# Designing a minibinder against a Rerduovirus minor tail protein

The target is a minor tail protein from Rerduovirus, possibly a single domain of it. The binding site consists mainly of β-strands and their adjoining loops, offering exposed backbone for hydrogen bonding alongside nonpolar side chains.

Target sequence: MSKLMALGERGFEVWVGNGSTGSLAQKVMVGTGSGAVLAWQRLKAIGLTKGRVTVPQTAWTTLLVSTVTGTGLGNLQGVYSWGTDVFQFLSFTRSVRLLVNGTQVAYQTGSFTTGGWAVTLDSGPYRFYEGDVVEVQAYTTGTNRTSARNVDSSALNLTLV

Starting 86-residue binder: MKSLTLNLTKIGKNEYKAKVTYDEEDEIKTEDGSAEVEIERDGGFVDLTIKFTSESGFSVYFHIPLPESLLNDIDHFFIIEYDDLN

Predicted structure:
């Protein structure tokens, strides 16, 4: 039962069974008149990290970007640790988002007068295809103060569902 | 990690006979069976679903996207790499 989903949410998969147990396939090749070619491979996990980035004001900035290998159902996650800022009279915003091929698939925002912000953003179950471009982005209205605009660390994780 | 070959022999438009060949305990086995094939087109790709079961109960289910050109009117075989069943 755990592998059955509604048709529109079903991932690509290959199963091999012997009547008592089952196993997932990793690759499928197709024979042609000129030899075998790779037709599909199972989604490969991604784990990238980055240290401090000072983001510009009022412009989305890509902190991390990667190209997906394989095809399947996964969860794209962005992890952010925004740096601590001192008190401001006026609030400012910090925003985070995830993109797949330029399309926003997750977003959060907050309003701040001081402090840092630790935030994790997840796409939820999402169909990824070989060659998809995934991005972890940040934005701030911040001030000229670099402490308001620092993302001290970030991560881009793609895990299999 | 093991591999198997699923051979499809065309017997009509979108109709195939199927055989599976696999290695079990250092023995190559080939079994006939029944296959159900479902094809849904999506641009230049197709979602291909195959359900194969051999007479001994060996089974292959697969649902993958393929370029449509790989399913033209010629005999096909698939080589599938999978984790050990035991």
């Amino acid at each position: 039962m755990s592998k059955l989903m509604a048709l529109g949410e079903r991932g690509f998969e290959v199963w091999v069974g012997n009547g008592s147990t089952g196993s997932l396939a990793q690759k499928v090749m197709v024979g042609t008149g000129s030899g075998a070619v790779l037709a599909w491979q199972r989604l490969k996990a991604i784990g990238l990290t980055k240290g401090r980035v000072t983001v510009p004001q009022t412009a989305w900035t890509t902190l991390l970007v990667s190209t997906v290998t394989g095809t399947g159902l996964g969860n794209l996650q962005g992890v952010y640790s925004w740096g601590t800022d001192v008190f401001q009279f006026l609030s400012f915003t910090r925003s985070v988002r995830l993109l797949v091929n330029g399309t926003q698939v997750a977003y959060q925002t907050g309003s701040f007068t001081t402090g840092g912000w630790a935030v994790t953003l997840d796409s939820g179950p999402y169909r990824f295809y070989e060659g998809d471009v995934v991005e972890v982005q940040a934005y701030t209205t911040g001030t000229n103060r670099t402490s308001a605009r620092n993302v001290d660390s970030s991560a881009l994780n793609l895990t299999l569902v | 990690m093991k591999s198997l070959t699923l051979n499809l022999t065309k017997i009509g438009k979108n109709e195939y006979k199927a055989k599976v060949t696999y290695d079990e305990e250092d023995e190559i086995k080939t079994e006939d069976g029944s296959a159900e094939v479902e094809i849904e087109r999506d641009g230049g790709f197709v979602d291909l679903t195959i359900k194969f079961t051999s007479e001994s109960g060996f089974s292959v289910y697969f649902h993958i996207p393929l370029p449509e050109s790989l399913l033209n009117d010629i005999d096909h075989f698939f080589i599938i790499e999978y984790d050990d069943l035991n």

Two binder strands form the core of the starting interface. One, around residues 58–66, pairs with the target backbone at Glu13, Trp15 and Gly17. The other, around residues 77–82, pairs at Gln26, Lys27, Met29 and Gly31. Each step mutates the current lead, the best design so far, and is compared with it. All structures and binding effects here are computed, not measured in a laboratory.

## Step 1: p.Tyr61Val + p.Asp83Tyr

Our model suggests that p.Tyr61Val + p.Asp83Tyr hinders recognition of the target. In the lead, binder Tyr61 hydrogen-bonds to target Arg10 and lies against Arg10, Glu13 and Trp15, while the backbone of binder loop residue Asp83 bonds to target Ser23. Valine has neither tyrosine's reach nor its hydroxyl, but the variant cannot be placed reliably, so the cause is uncertain. The lead stays.

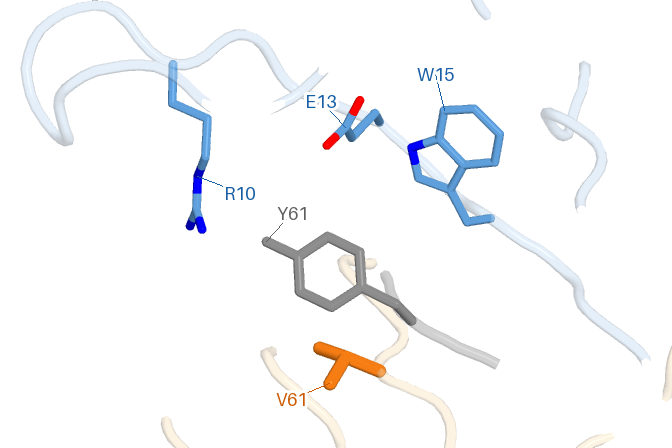
Binder p.Tyr61Val, laid onto the earlier design's pose near target Arg10, Glu13 and Trp15, with the old side chain gray, the new one orange and target residues blue. Here and below, any dashes link polar atoms that lie close in one sampled model; the text goes by what most predictions agree on, which may be fewer bonds.

## Step 2: p.Met1Ser + p.Ile64Leu + p.Leu66Arg

Versus the current lead, p.Met1Ser + p.Ile64Leu + p.Leu66Arg is predicted to bind worse and is dropped. Binder Met1 originally touches target Gln26, Ile64 touches Val28 and Trp40, and Leu66 touches Ala39. No dependable binding mode emerges. A charged arginine in this nonpolar patch is a plausible liability, although no mutation is tested alone.

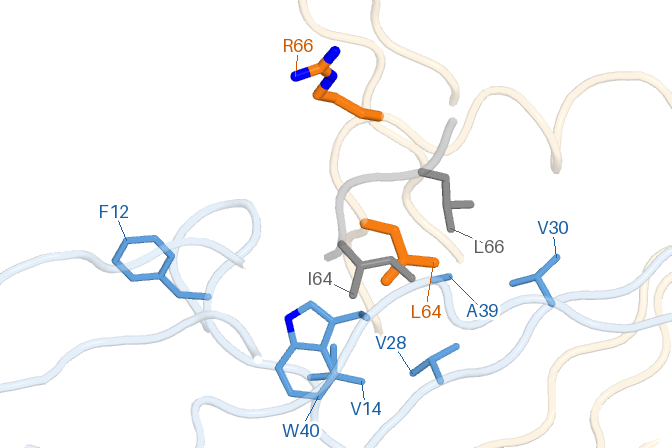
Binder p.Ile64Leu + p.Leu66Arg near target Val28, Ala39 and Trp40.

## Step 3: p.His63Tyr + p.Pro65Ile + p.Tyr82Lys

With p.His63Tyr + p.Pro65Ile + p.Tyr82Lys in place, the binder is expected to hold the target far more loosely. In the lead, which is retained, His63 and Pro65 both meet target Phe12, and Tyr82 covers target Val16 and Ala25. Lysine may suit that nonpolar surface poorly, but the variant's position is too uncertain to tell.

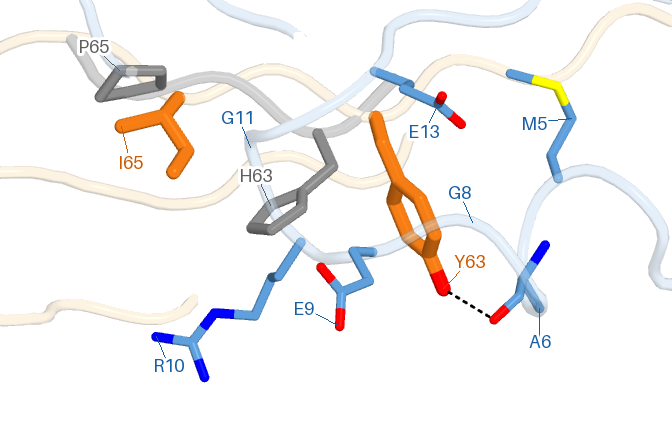
Binder p.His63Tyr + p.Pro65Ile near target Arg10, Gly11 and Glu13.

## Step 4: p.Asn86Leu

For p.Asn86Leu, predicted affinity is essentially maintained. The binder's terminal asparagine only grazes target Asn18 and Thr21, and leucine only grazes Thr21. A hydrophobic side chain probably finds little to bury here, and the lead stands.

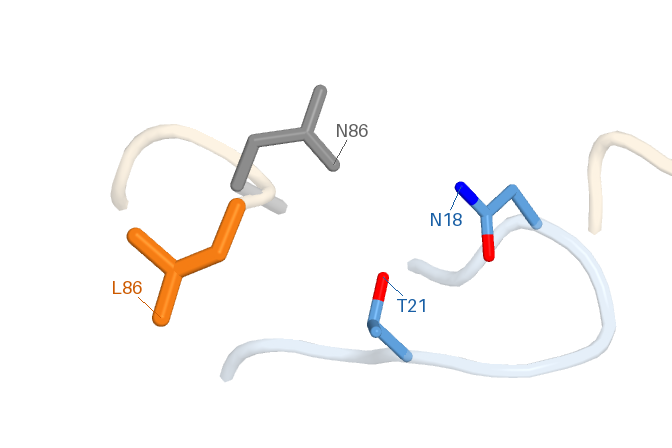
Binder p.Asn86Leu beside target Asn18 and Thr21.

## Step 5: p.Asp47Glu + p.Phe62Tyr

The pair p.Asp47Glu + p.Phe62Tyr seems to hurt predicted binding and is set aside. Binder Asp47 only brushes target Phe12, whereas Phe62 rests on target Val14 and Val28. Valine side chains cannot hydrogen-bond to tyrosine's added hydroxyl, which could explain the loss, though the modelled complex is too uncertain to confirm it.

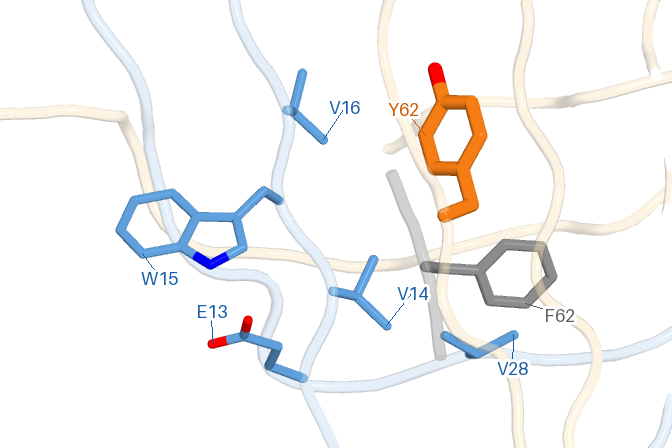
Binder p.Phe62Tyr, laid onto the earlier design's pose near target Val14 and Val28.

## Step 6: p.Ser59Tyr + p.Pro65Tyr

Our model suggests that p.Ser59Tyr + p.Pro65Tyr enhances recognition of the target. Binder Tyr59 keeps the backbone pairing with target Gly17 and trades serine's side-chain hydrogen bond for packing on Val16 and Gly17. Glycine leaves room for a flat ring to approach the backbone. Binder position 65 moves from target Phe12 and Thr71 to Arg10, and removing proline restores a backbone NH, which generally suits a strand.

Binder Asp47 and His63 also gain hydrogen bonds to the target backbone, at Gly11 and Phe12 respectively, while a few contacts lapse, including Ile64 with target Val28. Neither tyrosine can be credited alone. The pair becomes the current lead.

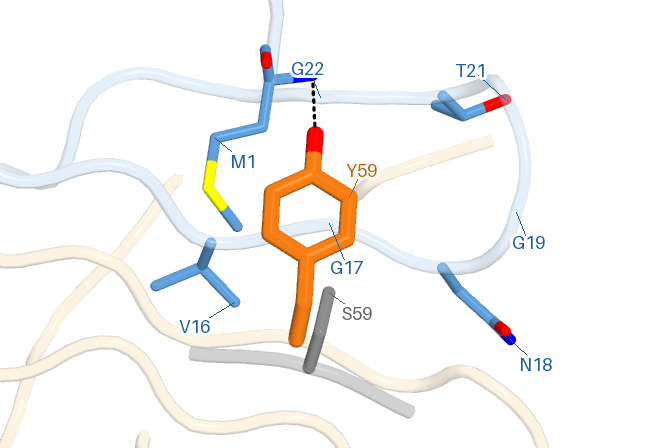
Binder p.Ser59Tyr beside target Val16, Gly17 and Asn18.

## Step 7: p.Ile64Trp + p.Leu70Arg

Against the current lead, p.Ile64Trp + p.Leu70Arg is computed to bind far worse. Binder Ile64 sits against target Trp40, and loop residue Leu70 against target Val37. The variant has no well-defined placement. Crowding by tryptophan and a charge beside valine are both possible causes, and neither mutation is kept.

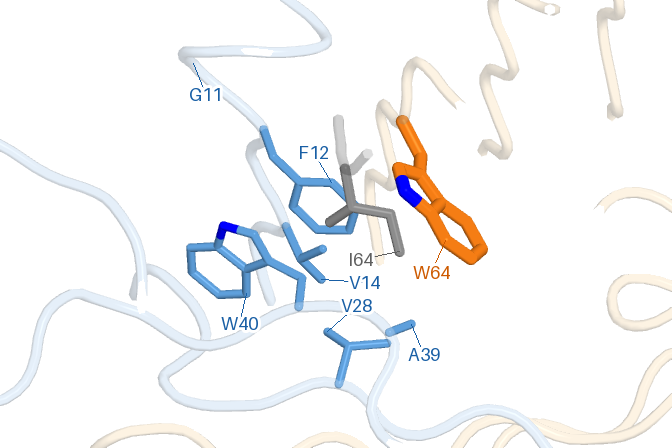
Binder p.Ile64Trp near target Val28, Ala39 and Trp40.

## Step 8: p.Asp47Lys + p.Tyr65Trp + p.Glu81Phe

Carrying p.Asp47Lys + p.Tyr65Trp + p.Glu81Phe, the binder is predicted to grip the target much more loosely. Binder Lys47 loses aspartate's contact with target Arg10 and its bond to Gly11, while Trp65 still touches Arg10. Binder Glu81 pairs with the backbone of target Gln26 and Lys27, but Phe81 instead lies on Val14, Val16 and Val28 as the whole binder shifts. These new hydrophobic contacts apparently fail to repay the disrupted pairing. The lead is unchanged.

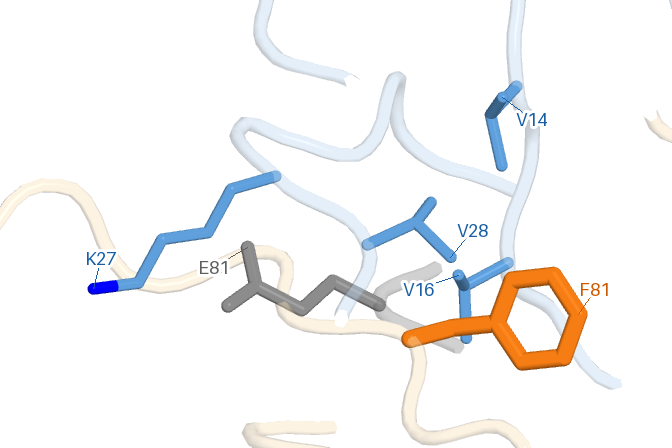
Binder p.Glu81Phe, with the old binder laid onto the new pose, near target Val14, Val16, Lys27 and Val28.

## Step 9: p.Phe62Met

With p.Phe62Met, predicted affinity improves. In the lead, binder Phe62 now reaches only target Val14, whereas methionine reaches both Val14 and Val28. A flexible, nonpolar chain probably fits between the valines better than a rigid ring, a reading consistent with step 5. This gain belongs to a single mutation, which joins the lead.

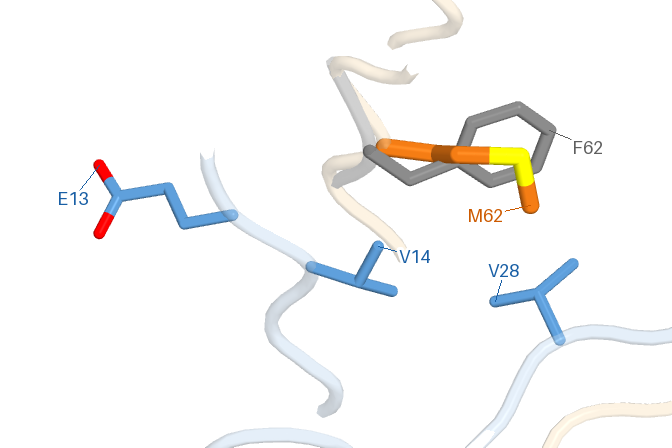
Binder p.Phe62Met near target Glu13, Val14 and Val28.

## Step 10: p.Tyr61Ile + p.Leu66Phe + p.Tyr82Ile

The combination p.Tyr61Ile + p.Leu66Phe + p.Tyr82Ile seems to matter little for predicted binding. Binder Ile61 keeps its backbone pairing with target Trp15 but loses the ring's packing on Glu13 and Trp15. Phe66 still meets target Ala39, and Ile82 keeps Val16 while releasing Ala25. Gains elsewhere, including binder Val60 on target Val16, may offset the losses. A ring at 61 thus appears dispensable in this setting, despite step 1. The lead stays.

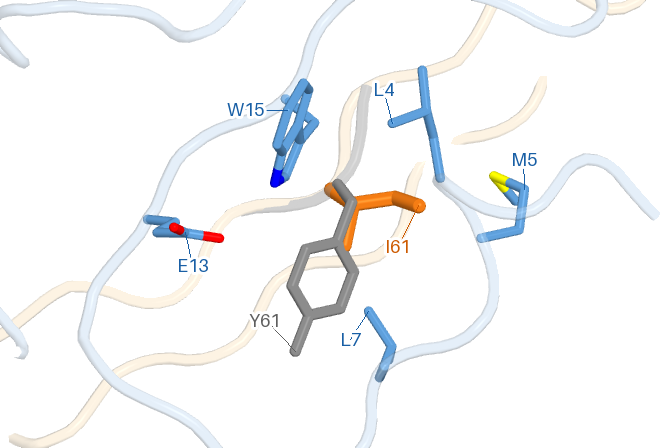
Binder p.Tyr61Ile near target Glu13 and Trp15.

## Step 11: p.Leu4Met + p.Glu40Gln + p.His76Met

Our model suggests that p.Leu4Met + p.Glu40Gln + p.His76Met strengthens recognition, and all three mutations are carried forward. Binder Met4 rests on target Val16, as leucine does. Gln40 just reaches target Met5, and binder position 76 has no lasting contact before or after. Binder Asp47 gains packing on target Met5, while Phe58 leaves target Asn18. These small changes do not clearly explain the improvement.

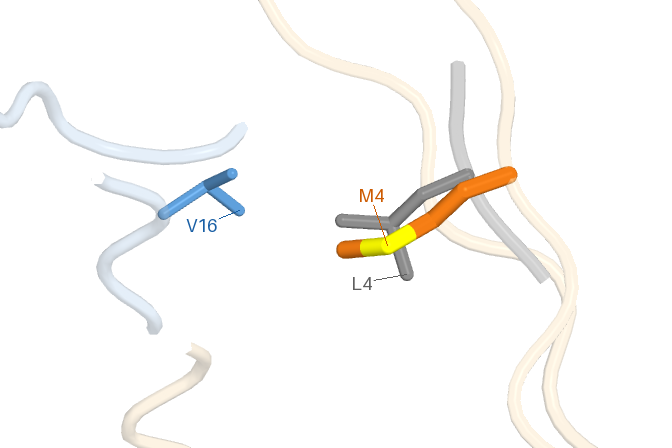
Binder p.Leu4Met beside target Val16.

## Step 12: p.Gln40Met + p.Asp42Phe + p.Tyr82Phe

Relative to the current lead, p.Gln40Met + p.Asp42Phe + p.Tyr82Phe is expected to bind far worse and is discarded. Binder positions 40 and 42 both lose touch with target Met5. Phe82 extends from target Val16 onto Ser23, Leu24 and Ala25, but binder Met1, Glu81 and Leu85 lose their packing on target Gln26, Lys27 and Val16, respectively. A local gain may therefore come at the neighbours' expense.

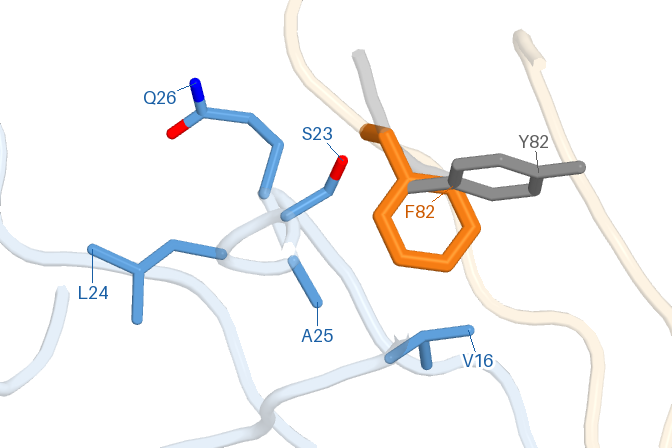
Binder p.Tyr82Phe near target Val16, Ser23, Leu24 and Ala25.

## Step 13: p.Asn86Asp

Once p.Asn86Asp is introduced, the binder is predicted to hold the target much as before. Aspartate gives up asparagine's faint contact with target Thr21. As in step 4, the binder's terminus appears to contribute little, and the lead remains.

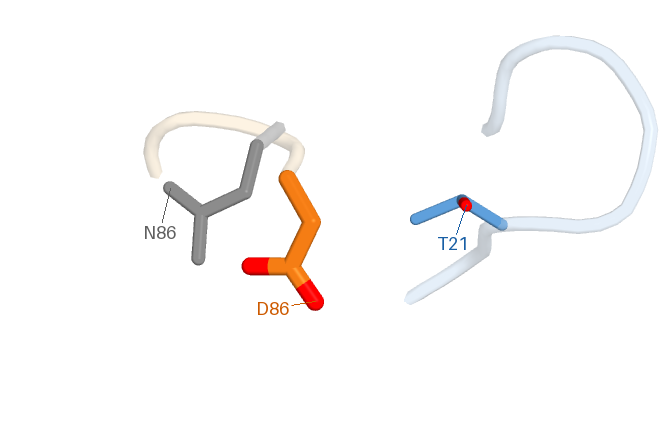
Binder p.Asn86Asp near target Thr21.

## Step 14: p.Val60Phe

For p.Val60Phe, computed affinity worsens. Binder Val60 only skims target Trp15, whereas phenylalanine presses on Val14 and Val16. Meanwhile, binder Tyr59 loses target Val16 and Phe78 loses Val28. The ring probably crowds a surface that other side chains already cover, so valine stays.

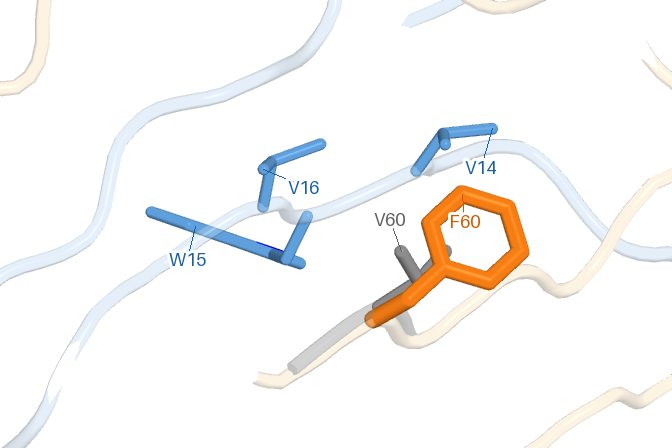
Binder p.Val60Phe near target Val14, Trp15 and Val16.

## Step 15: p.Asp47Pro + p.Tyr59Gln

The pair p.Asp47Pro + p.Tyr59Gln seems to hurt predicted binding severely. Binder Pro47 loses the packing on target Met5 and the bond to Gly11, and proline may also distort its strand. Gln59 keeps its hold on target Gly17 but not on Val16 or Asn18. Binder Gly57 also loses its backbone bond to target Gly19. Either mutation could be responsible, and neither is retained.

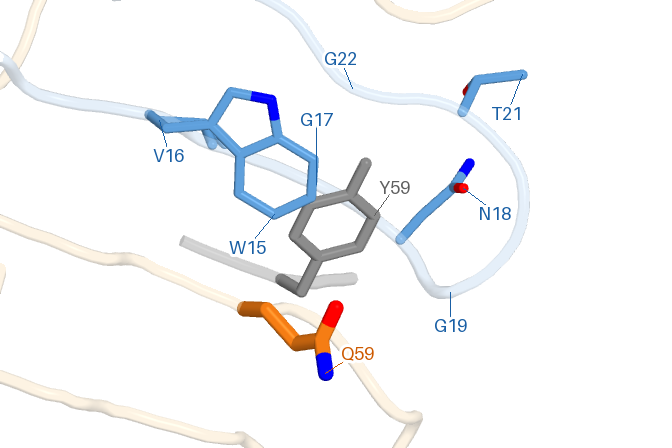
Binder p.Tyr59Gln near target Val16, Gly17, Asn18 and Gly19.

## Step 16: p.Ile64Gln + p.Leu70Lys + p.Ile80Met

Our model suggests that p.Ile64Gln + p.Leu70Lys + p.Ile80Met greatly hinders recognition. The original binder residues cover target Trp40, Val37 and Val28, respectively. Polar glutamine and charged lysine probably suit these surfaces poorly, but no trustworthy complex is available to show it. The lead stands.

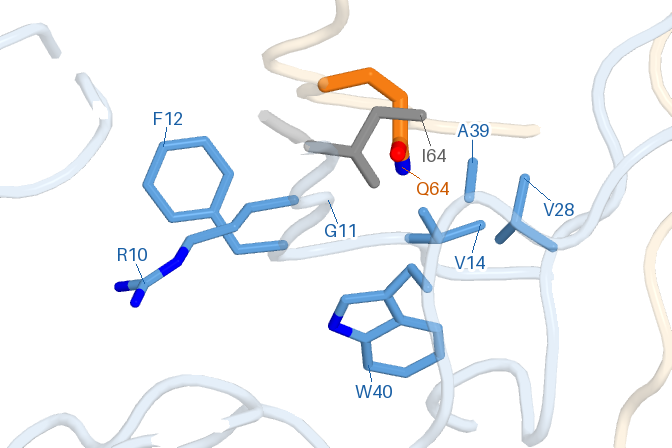
Binder p.Ile64Gln near target Val28, Ala39 and Trp40.

## The resulting design

The best design comes from step 11 and carries p.Leu4Met + p.Glu40Gln + p.Ser59Tyr + p.Phe62Met + p.Pro65Tyr + p.His76Met. It is predicted to bind far better than the start, with a confidently modelled interface.

Final sequence: MKSMTLNLTKIGKNEYKAKVTYDEEDEIKTEDGSAEVEIQRDGGFVDLTIKFTSESGFYVYMHIYLPESLLNDIDMFFIIEYDDLN

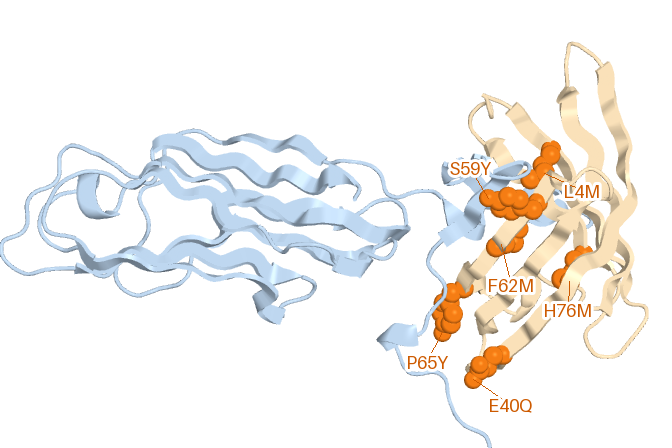
The final complex, with the target pale blue, the binder pale orange and side chains that differ from the start as orange spheres.

## What this target wants

The predictions favor backbone pairing along both target strands, through binder positions 57, 59, 61 and 63 on one side and 77, 79 and 81 on the other. Between them, they favor nonpolar side chains over target Val14, Val16 and Val28, supplied by binder Met4, Phe58, Met62, Phe78, Ile80 and Tyr82. Flexible methionine at 62 is the one gain isolated to a single mutation.

Tyrosines at binder positions 59 and 65 are favored as a pair, with Asp47 bonding to the target backbone at Gly11. Binder Ile64, Leu66 and Leu70 appear best kept nonpolar against target Trp40, Ala39 and Val37, without extra bulk at 64. Position 86 tolerates both replacements tried.

The predictions disfavor a bulky ring at binder position 60. Less certainly, because the mutations come in groups, they disfavor charge at 66, 70 or 82, a hydroxyl at 62, and replacing Asp47 or Glu81. Added hydrophobic contact is not expected to help when it displaces neighbouring side chains or breaks the strand pairing.